User: The target is a DUF4783 domain-containing protein from a Saprospiraceae bacterium, possibly just one domain of it.

Its sequence: MMRILRICVFLFLSQLASGQNINGVFEAIRKVDLVALNVLFDNKMEYCYDNQIEFVDKTIALKALKAFLERNAPKSMTPMHKGNSKGDDSNFAIAIMESTNGKKFRFYIYAETIQGKTLVQELRIDKVN

The starting nanobody: QVQLVESGGGLVQAGASLRLSCAASGSTFDSFVRDIGWYRQAPGKQRELVAAIFVPFGSTNYADSVKGRFTISRDRAKNMVYLQMNSLKPEDTAVYYCNFRRRRRRQVTESWGQGTQVTVSS

Modelled complex:
Amino acid sequence: MMRILRICVFLFLSQLASGQNINGVFEAIRKVDLVALNVLFDNKMEYCYDNQIEFVDKTIALKALKAFLERNAPKSMTPMHKGNSKGDDSNFAIAIMESTNGKKFRFYIYAETIQGKTLVQELRIDKVN
Amino acid sequence: QVQLVESGGGLVQAGASLRLSCAASGSTFDSFVRDIGWYRQAPGKQRELVAAIFVPFGSTNYADSVKGRFTISRDRAKNMVYLQMNSLKPEDTAVYYCNFRRRRRRQVTESWGQGTQVTVSS
């Protein structure tokens, strides 16, 4: 039942317009859904917060992101802009997160589609003034 | 690929202003230009960041030594990047380089201009 439902979501619903995986990443962040993020993140990725850039295993990136979201609980996550390369193999997207603590943050994600899978390779978070 | 040409350097007295320009041509400001920046290198010193734009956010970053004196900007329509340099000091004497970084897969690739000399006399 659940496997069939997930296939139907990917193949049938107009929510597949949101299923460019990139928007699914932002929804997973908003929900603090670490299981979904573990599937969506590439095994090695670049994580950057406050201009500190680290190239790390996704487990380290997820731990850092979890800690960030504990300090800055998501209230909303609003997609702003996206782009792709010729052939749609490379995508980026930007969203604004408003936290319940009143702070706002810009999220940038970069992903590659490899053998039909879109995997996040970079996550950057900056505070909005 | 992207070709970068700097201009606007020269010899000036301390306290003067200069505006550097960087003309980008070829495959210019595409969606995956991540960073645009100005770097400088004085004789016998390492190349250092002066100012940068993180393109996806449009946010800027400056070296502490130039904050409040230098301003980076760009004109996307003209494929131009600028560095306005005010209150110049002899310590600002260097070759100034324009730099673009593009993200592709797990790699960030760089393009550099040939540089423009800025000399500030006391």

Where is the site, with each chain numbered sequentially?

Advisor: It lies mostly on the target's strands. The binder's CDR1 and CDR2 cover target residues including Phe92, Ile94, Tyr108 and Tyr110, while its arginine-rich CDR3 meets the acidic Asp42, Glu46 and Glu122. All structures and binding effects here are computed predictions, not measurements.

User: What happens with aspartate in place of Phe54 and leucine in place of Phe57 in the binder? Both rings lie against target Tyr108 and Arg124, and Phe57 also reaches Ile94, Arg106, Phe107 and Asp126.

Advisor: Predicted affinity falls sharply, and the model cannot place the binder reliably. Losing two rings probably removes too much packing, though the mutations cannot be judged separately. The starting design remains the incumbent, the best so far.

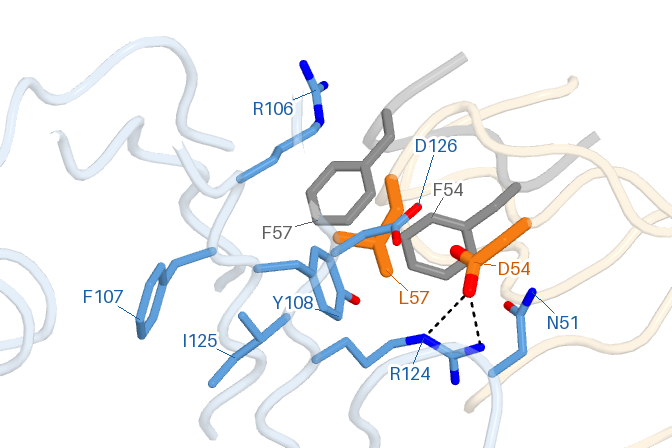
Aspartate in place of Phe54 and leucine in place of Phe57, with old side chains gray, new ones orange and target residues, including Tyr108 and Arg124, blue. These views use one predicted model apiece and draw its polar contacts as dashes; only those that persist from model to model count as bonds in the text.

User: What about phenylalanine in place of Ser31, which touches target Phe92, and serine in place of Thr109, which has no steady partner?

Advisor: The modelled interaction gets stronger, making this variant the incumbent. Phe31 spreads over target Asn84, Ser85, Ser90, Asn91, Phe92 and Tyr110, taking over some contacts from the binder's Phe32. Elsewhere, binder Asp35, Ser59 and Arg101 gain polar links to target Arg124, Asp126 and Glu46, respectively. Ser109 makes no lasting contact, so the broad ring is the likelier cause, although neither mutation is isolated.

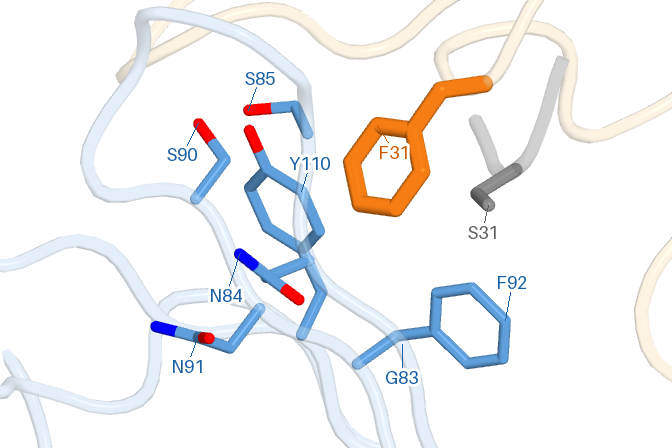
Phenylalanine in place of Ser31, near target Asn84, Ser90, Phe92 and Tyr110.

User: Asp35 now forms a salt bridge with target Arg124. What does tyrosine in its place do?

Advisor: Predicted affinity rises, and Tyr35 is carried forward. It hydrogen-bonds to Arg124 and rests against target Ile53. Tyrosine seems to suit this mixed surface by keeping a polar link while covering a hydrophobic side chain.

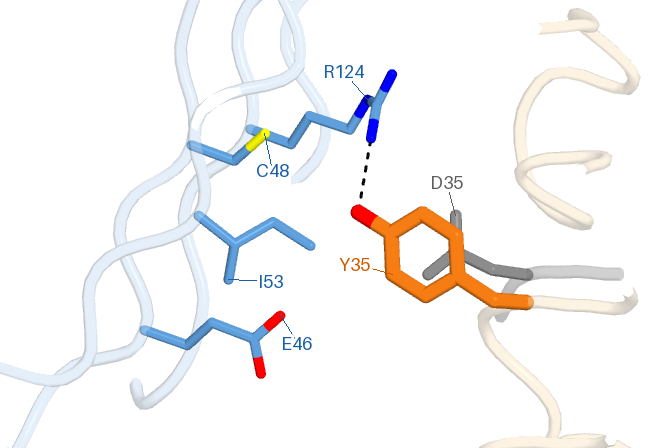
Tyrosine in place of Asp35, near target Ile53 and Arg124.

User: Suppose aspartate goes in place of Tyr35, with asparagine in place of Arg105, which has a salt bridge to target Asp88 and a backbone hydrogen bond to Glu112.

Advisor: That is expected to reduce affinity greatly. Asp35 only grazes Arg124 and leaves Ile53, while Asn105 keeps the backbone bond but loses the salt bridge. Undoing the tyrosine probably explains part of the drop, and the lost charge may add to it.

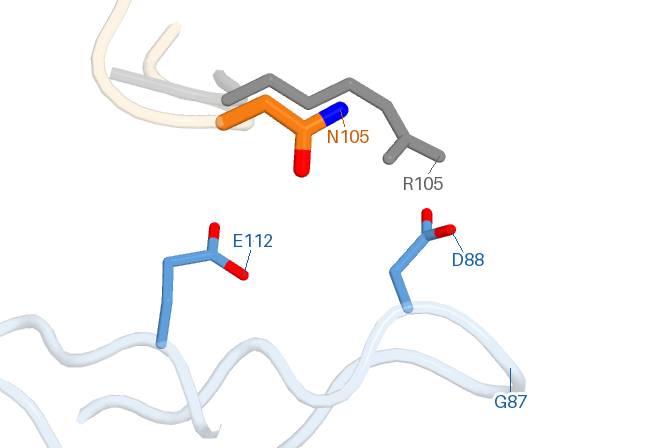
Asparagine in place of Arg105, near target Asp88 and Glu112.

User: And lysine in place of the binder's Arg106, with isoleucine in place of its Val108? The arginine pairs with target Asp42 and touches Ile114; the valine just brushes Glu46 and Phe55.

Advisor: Predicted affinity is essentially unchanged, so the incumbent stays. Lys106 preserves the Asp42 salt bridge and leans on target Gln121, while Ile108 sits against Phe55. Both mutations conserve the chemistry, which may be why the pair is tolerated.

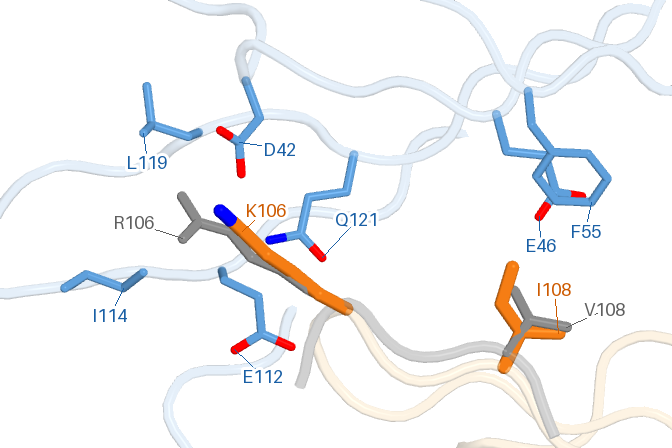
Lysine in place of Arg106 and isoleucine in place of Val108, near target Asp42, Phe55 and Gln121.

User: Neither Arg102 nor Gln107 in the binder contacts the target steadily. How does a variant fare with leucine in place of Arg102 and valine in place of Gln107?

Advisor: The pair is expected to enhance affinity, and both join the incumbent. Neither new residue finds a steady partner, so direct contacts don't explain the gain. Binder Arg104 and Arg105 now lie against target Asp88, and the Arg105 backbone bonds to Tyr110 instead of Glu112, suggesting that the loop settles differently.

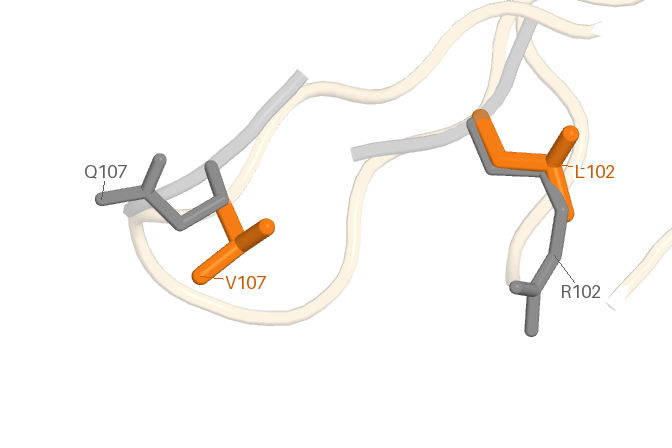
Leucine in place of Arg102 and valine in place of Gln107, with no target residue near enough to draw.

User: Arg103 forms salt bridges with target Glu46 and Glu122 and lies against Tyr110. What about serine in its place?

Advisor: The modelled interaction gets far weaker, with no trustworthy binding arrangement left. Serine is short and neutral, so it presumably cannot span the two carboxylates.

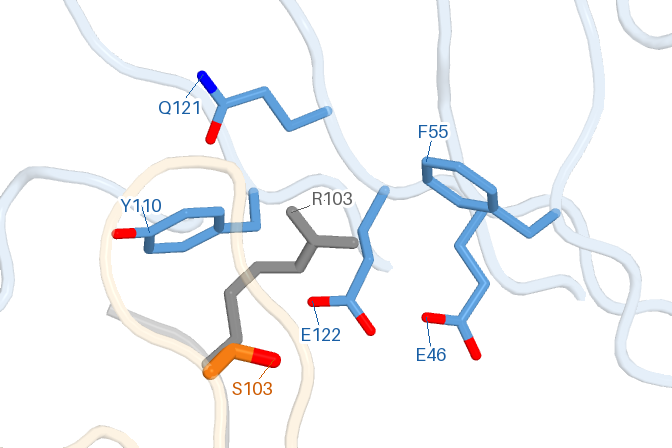
Serine in place of Arg103, near target Glu46, Tyr110 and Glu122.

User: What does tyrosine do in place of Phe57, the ring set among target Ile94, Arg106, Phe107, Tyr108, Arg124 and Asp126?

Advisor: Predicted affinity falls. Tyr57 gains a hydrogen bond to Asp126 but loses touch with Phe107 and Arg124. Accommodating the hydroxyl may shift the ring, costing more than the bond returns.

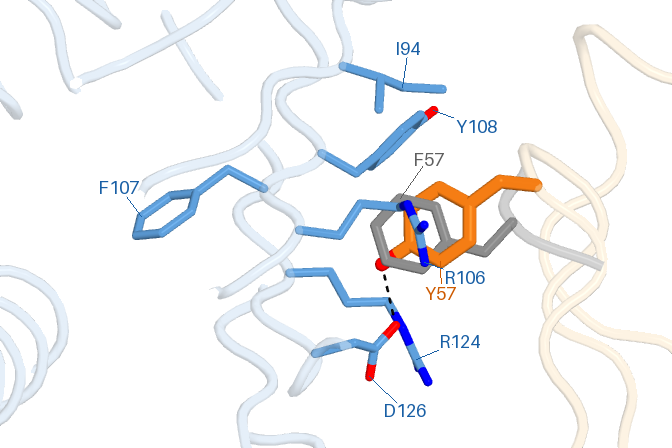
Tyrosine in place of Phe57, near target Phe107, Tyr108, Arg124 and Asp126.

User: And leucine in place of Arg103, the partner of target Glu46, Glu122 and Tyr110?

Advisor: Here predicted affinity falls steeply. Leu103 fits against Tyr110, Gln121 and Glu122, but both salt bridges are gone. Together with the serine result, this suggests that packing cannot make up for the missing charge.

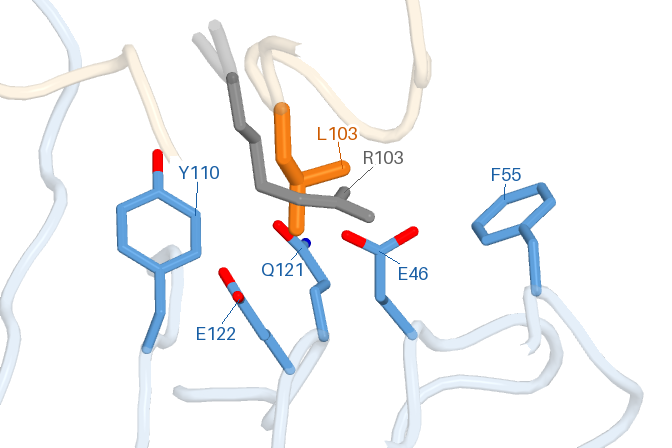
Leucine in place of Arg103, near target Glu46, Tyr110, Gln121 and Glu122.

User: Consider glutamate in place of Tyr35, which contacts target Ile53 and Arg124, plus glutamate in place of Val107, which has no regular contact.

Advisor: The modelled interaction gets much weaker. Glu35 makes a salt bridge with Arg124 but abandons Ile53, and Glu107 finds no partner. As with aspartate, a charge pair at 35 seems a poor exchange for the ring, though extra negative charge near an acidic site could also hurt.

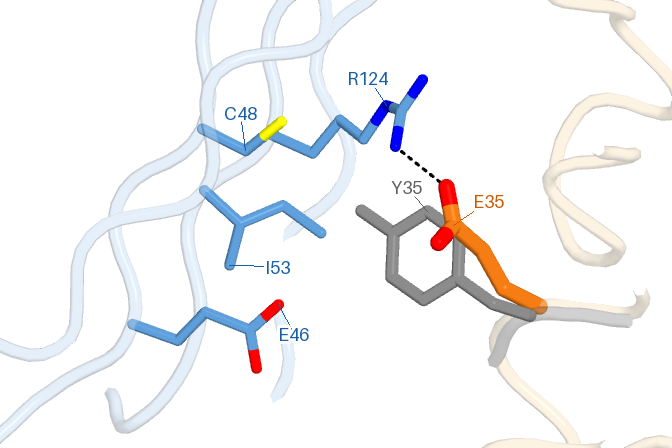
Glutamate in place of Tyr35, near target Glu46, Ile53 and Arg124.

User: What about tryptophan in place of Phe57, in its patch around target Tyr108, with tyrosine in place of Arg105, which touches Asp88 and Glu112 and backbone-bonds to Tyr110?

Advisor: This combination is expected to reduce affinity. Trp57 retains the old contacts and adds a hydrogen bond to Asp126. Tyr105 bonds through its backbone to Tyr110 and Glu112, but both it and binder Arg104 lose Asp88. That loss may be the cost, although the bulkier tryptophan cannot be cleared.

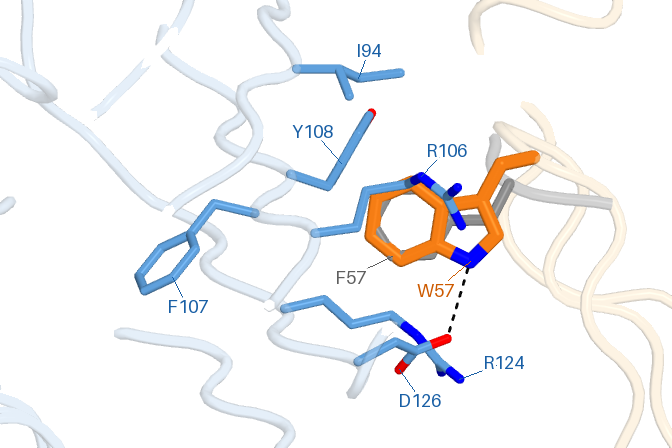
Tryptophan in place of Phe57, near target Ile94, Tyr108, Arg124 and Asp126.

User: Pro56 rests on target Tyr108, and Arg103 bridges Glu46 and Glu122. What follows from tryptophan in place of Pro56 and histidine in place of Arg103?

Advisor: Predicted affinity falls a long way, and the binder's placement becomes uncertain. Histidine is shorter than arginine and mostly uncharged, which may be enough to explain it. Tryptophan could also crowd or reshape CDR2.

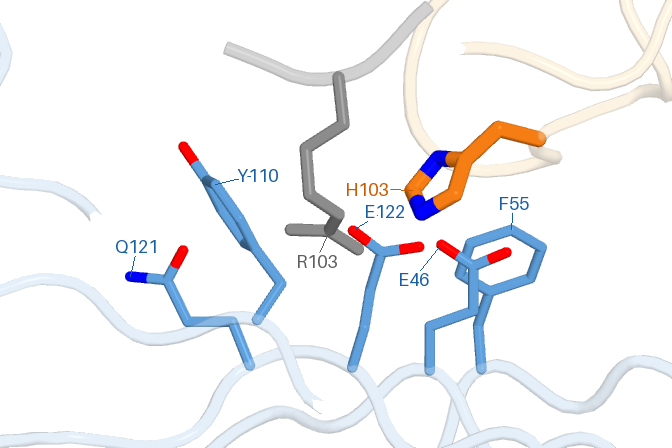
Histidine in place of Arg103, with the variant overlaid on the earlier design's pose, near target Glu46 and Glu122.

User: How about leucine in place of Arg103, between those glutamates, together with tyrosine in place of Arg104, which pairs with target Asp88?

Advisor: The result is a much weaker modelled interaction. Leu103 touches Gln121 and Glu122 without salt bridges, and Tyr104 has no stable contact. Leucine alone already causes a large drop, so this says little about the tyrosine.

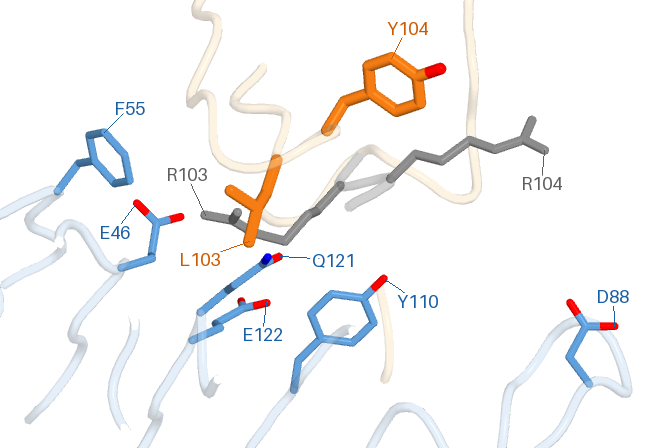
Leucine in place of Arg103 and tyrosine in place of Arg104, near target Glu46, Asp88 and Glu122.

User: And glutamine alone in place of Arg104, the partner of target Asp88?

Advisor: It is expected to reduce affinity. Gln104 merely skims target Tyr110, and binder Arg105 also comes away from Asp88. The charge at 104 probably helps hold this stretch of loop against the aspartate.

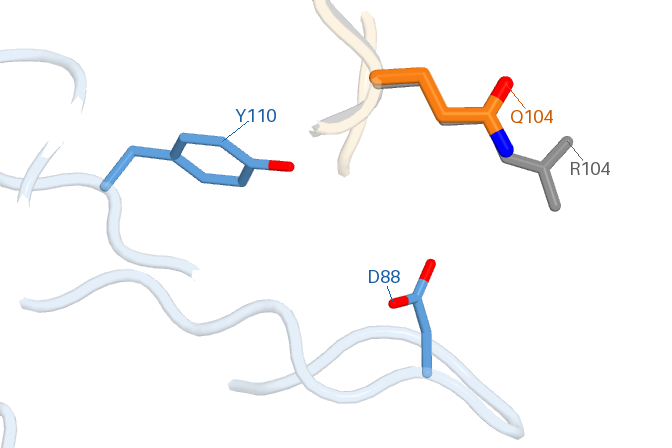
Glutamine in place of Arg104, near target Asp88 and Tyr110.

User: What of leucine in place of Phe31 and isoleucine in place of Arg105? The ring covers target Asn84, Ser85, Ser90, Phe92 and Tyr110; the arginine meets Asp88, Tyr110 and Glu112.

Advisor: Predicted affinity falls heavily. Leu31 has no consistent contact, and Ile105 holds only Glu112. Leucine may lack the breadth this patch needs, but the two losses cannot be separated.

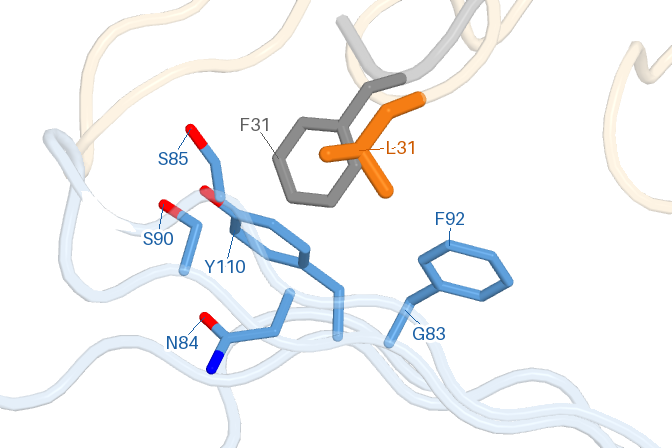
Leucine in place of Phe31, near target Asn84, Ser90, Phe92 and Tyr110.

User: Take leucine in place of Phe54, which lies on target Tyr108 and Arg124, and lysine in place of Arg103, which pairs with Glu46 and Glu122.

Advisor: The modelled interaction gets far weaker, and no dependable pose emerges. Lysine keeps the charge but lacks the forked guanidinium group that can engage two carboxylates, while leucine lacks a flat aromatic face. Either could be responsible.

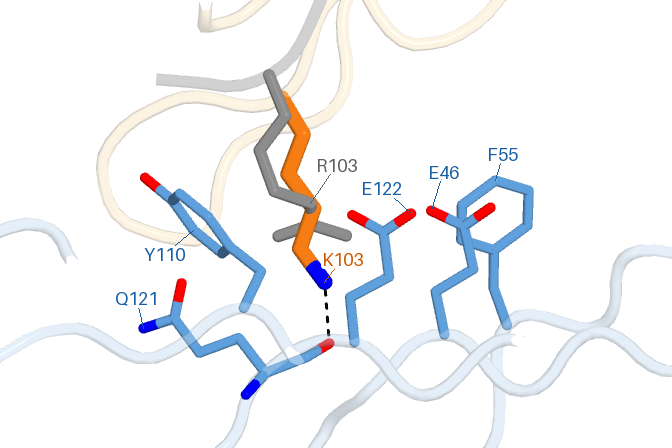
Lysine in place of Arg103, near target Glu46, Tyr110 and Glu122.

User: What happens with alanine in place of Pro56, against target Tyr108, and leucine in place of Arg105, against Asp88, Tyr110 and Glu112?

Advisor: A large fall in affinity is predicted. Ala56 still touches Tyr108, while Leu105 keeps only a backbone bond to Glu112. Every replacement at 105 loses Asp88, a plausible cause, though losing proline's rigidity may matter too.

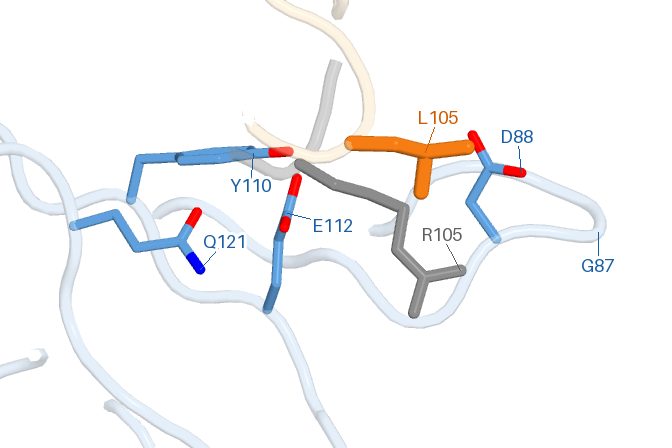
Leucine in place of Arg105, near target Asp88, Tyr110 and Glu112.

User: And leucine in place of Phe57, in the patch around target Tyr108, with proline in place of Ser59, which hydrogen-bonds to Asp126?

Advisor: Those mutations are expected to reduce affinity substantially. Leu57 keeps target Ile94, Arg106 and Tyr108 but loses Phe107, Arg124 and Asp126, and Pro59 has no steady partner. The smaller side chain and missing hydroxyl probably both contribute, and proline may distort the backbone.

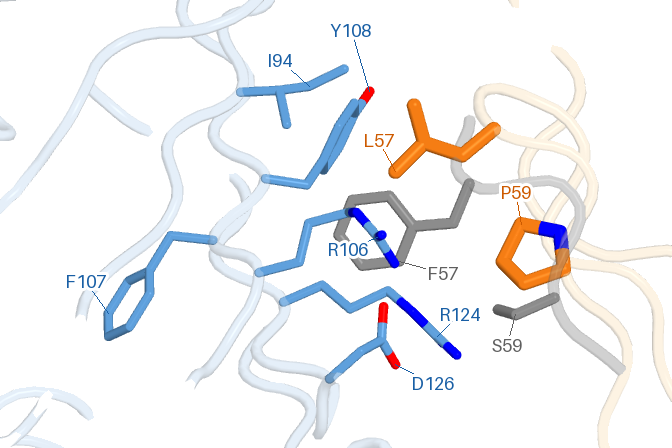
Leucine in place of Phe57 and proline in place of Ser59, near target Tyr108, Arg124 and Asp126.

User: Which design comes out best overall?

Advisor: The incumbent carrying Phe31, Tyr35, Leu102, Val107 and Ser109. Its modelled interaction is far stronger than the starting design's, and its interface is predicted with confidence.

Its sequence: QVQLVESGGGLVQAGASLRLSCAASGSTFDFFVRYIGWYRQAPGKQRELVAAIFVPFGSTNYADSVKGRFTISRDRAKNMVYLQMNSLKPEDTAVYYCNFRLRRRRVVSESWGQGTQVTVSS

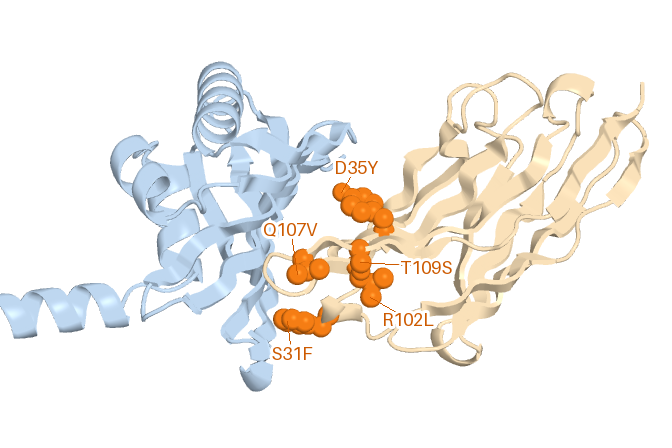
The whole final complex, with the target pale blue, the binder pale orange and side chains that differ from the start as orange spheres.

User: So what does this target want from a binder?

Advisor: The predictions favor aromatic rings in CDR1 and CDR2, with positive charges in CDR3. The clearest evidence is for binder Arg103 between target Glu46 and Glu122, Arg104 at Asp88, Tyr35 across Ile53 and Arg124, and Phe57 in the patch around Tyr108.

Paired mutations lend less certain support to binder Phe31 over target Phe92 and Tyr110, Phe54 and Pro56 on Tyr108, Ser59 at Asp126, and Arg105 near Asp88. Binder position 106 appears to accept arginine or lysine opposite target Asp42. Leu102 and Val107 help as a pair, apparently indirectly.

The predictions argue against replacing Arg103, neutralizing 104 or 105, putting acids at 35, or shrinking the rings to leucine. A new hydrogen bond or salt bridge is not expected to pay here when it costs broad aromatic packing.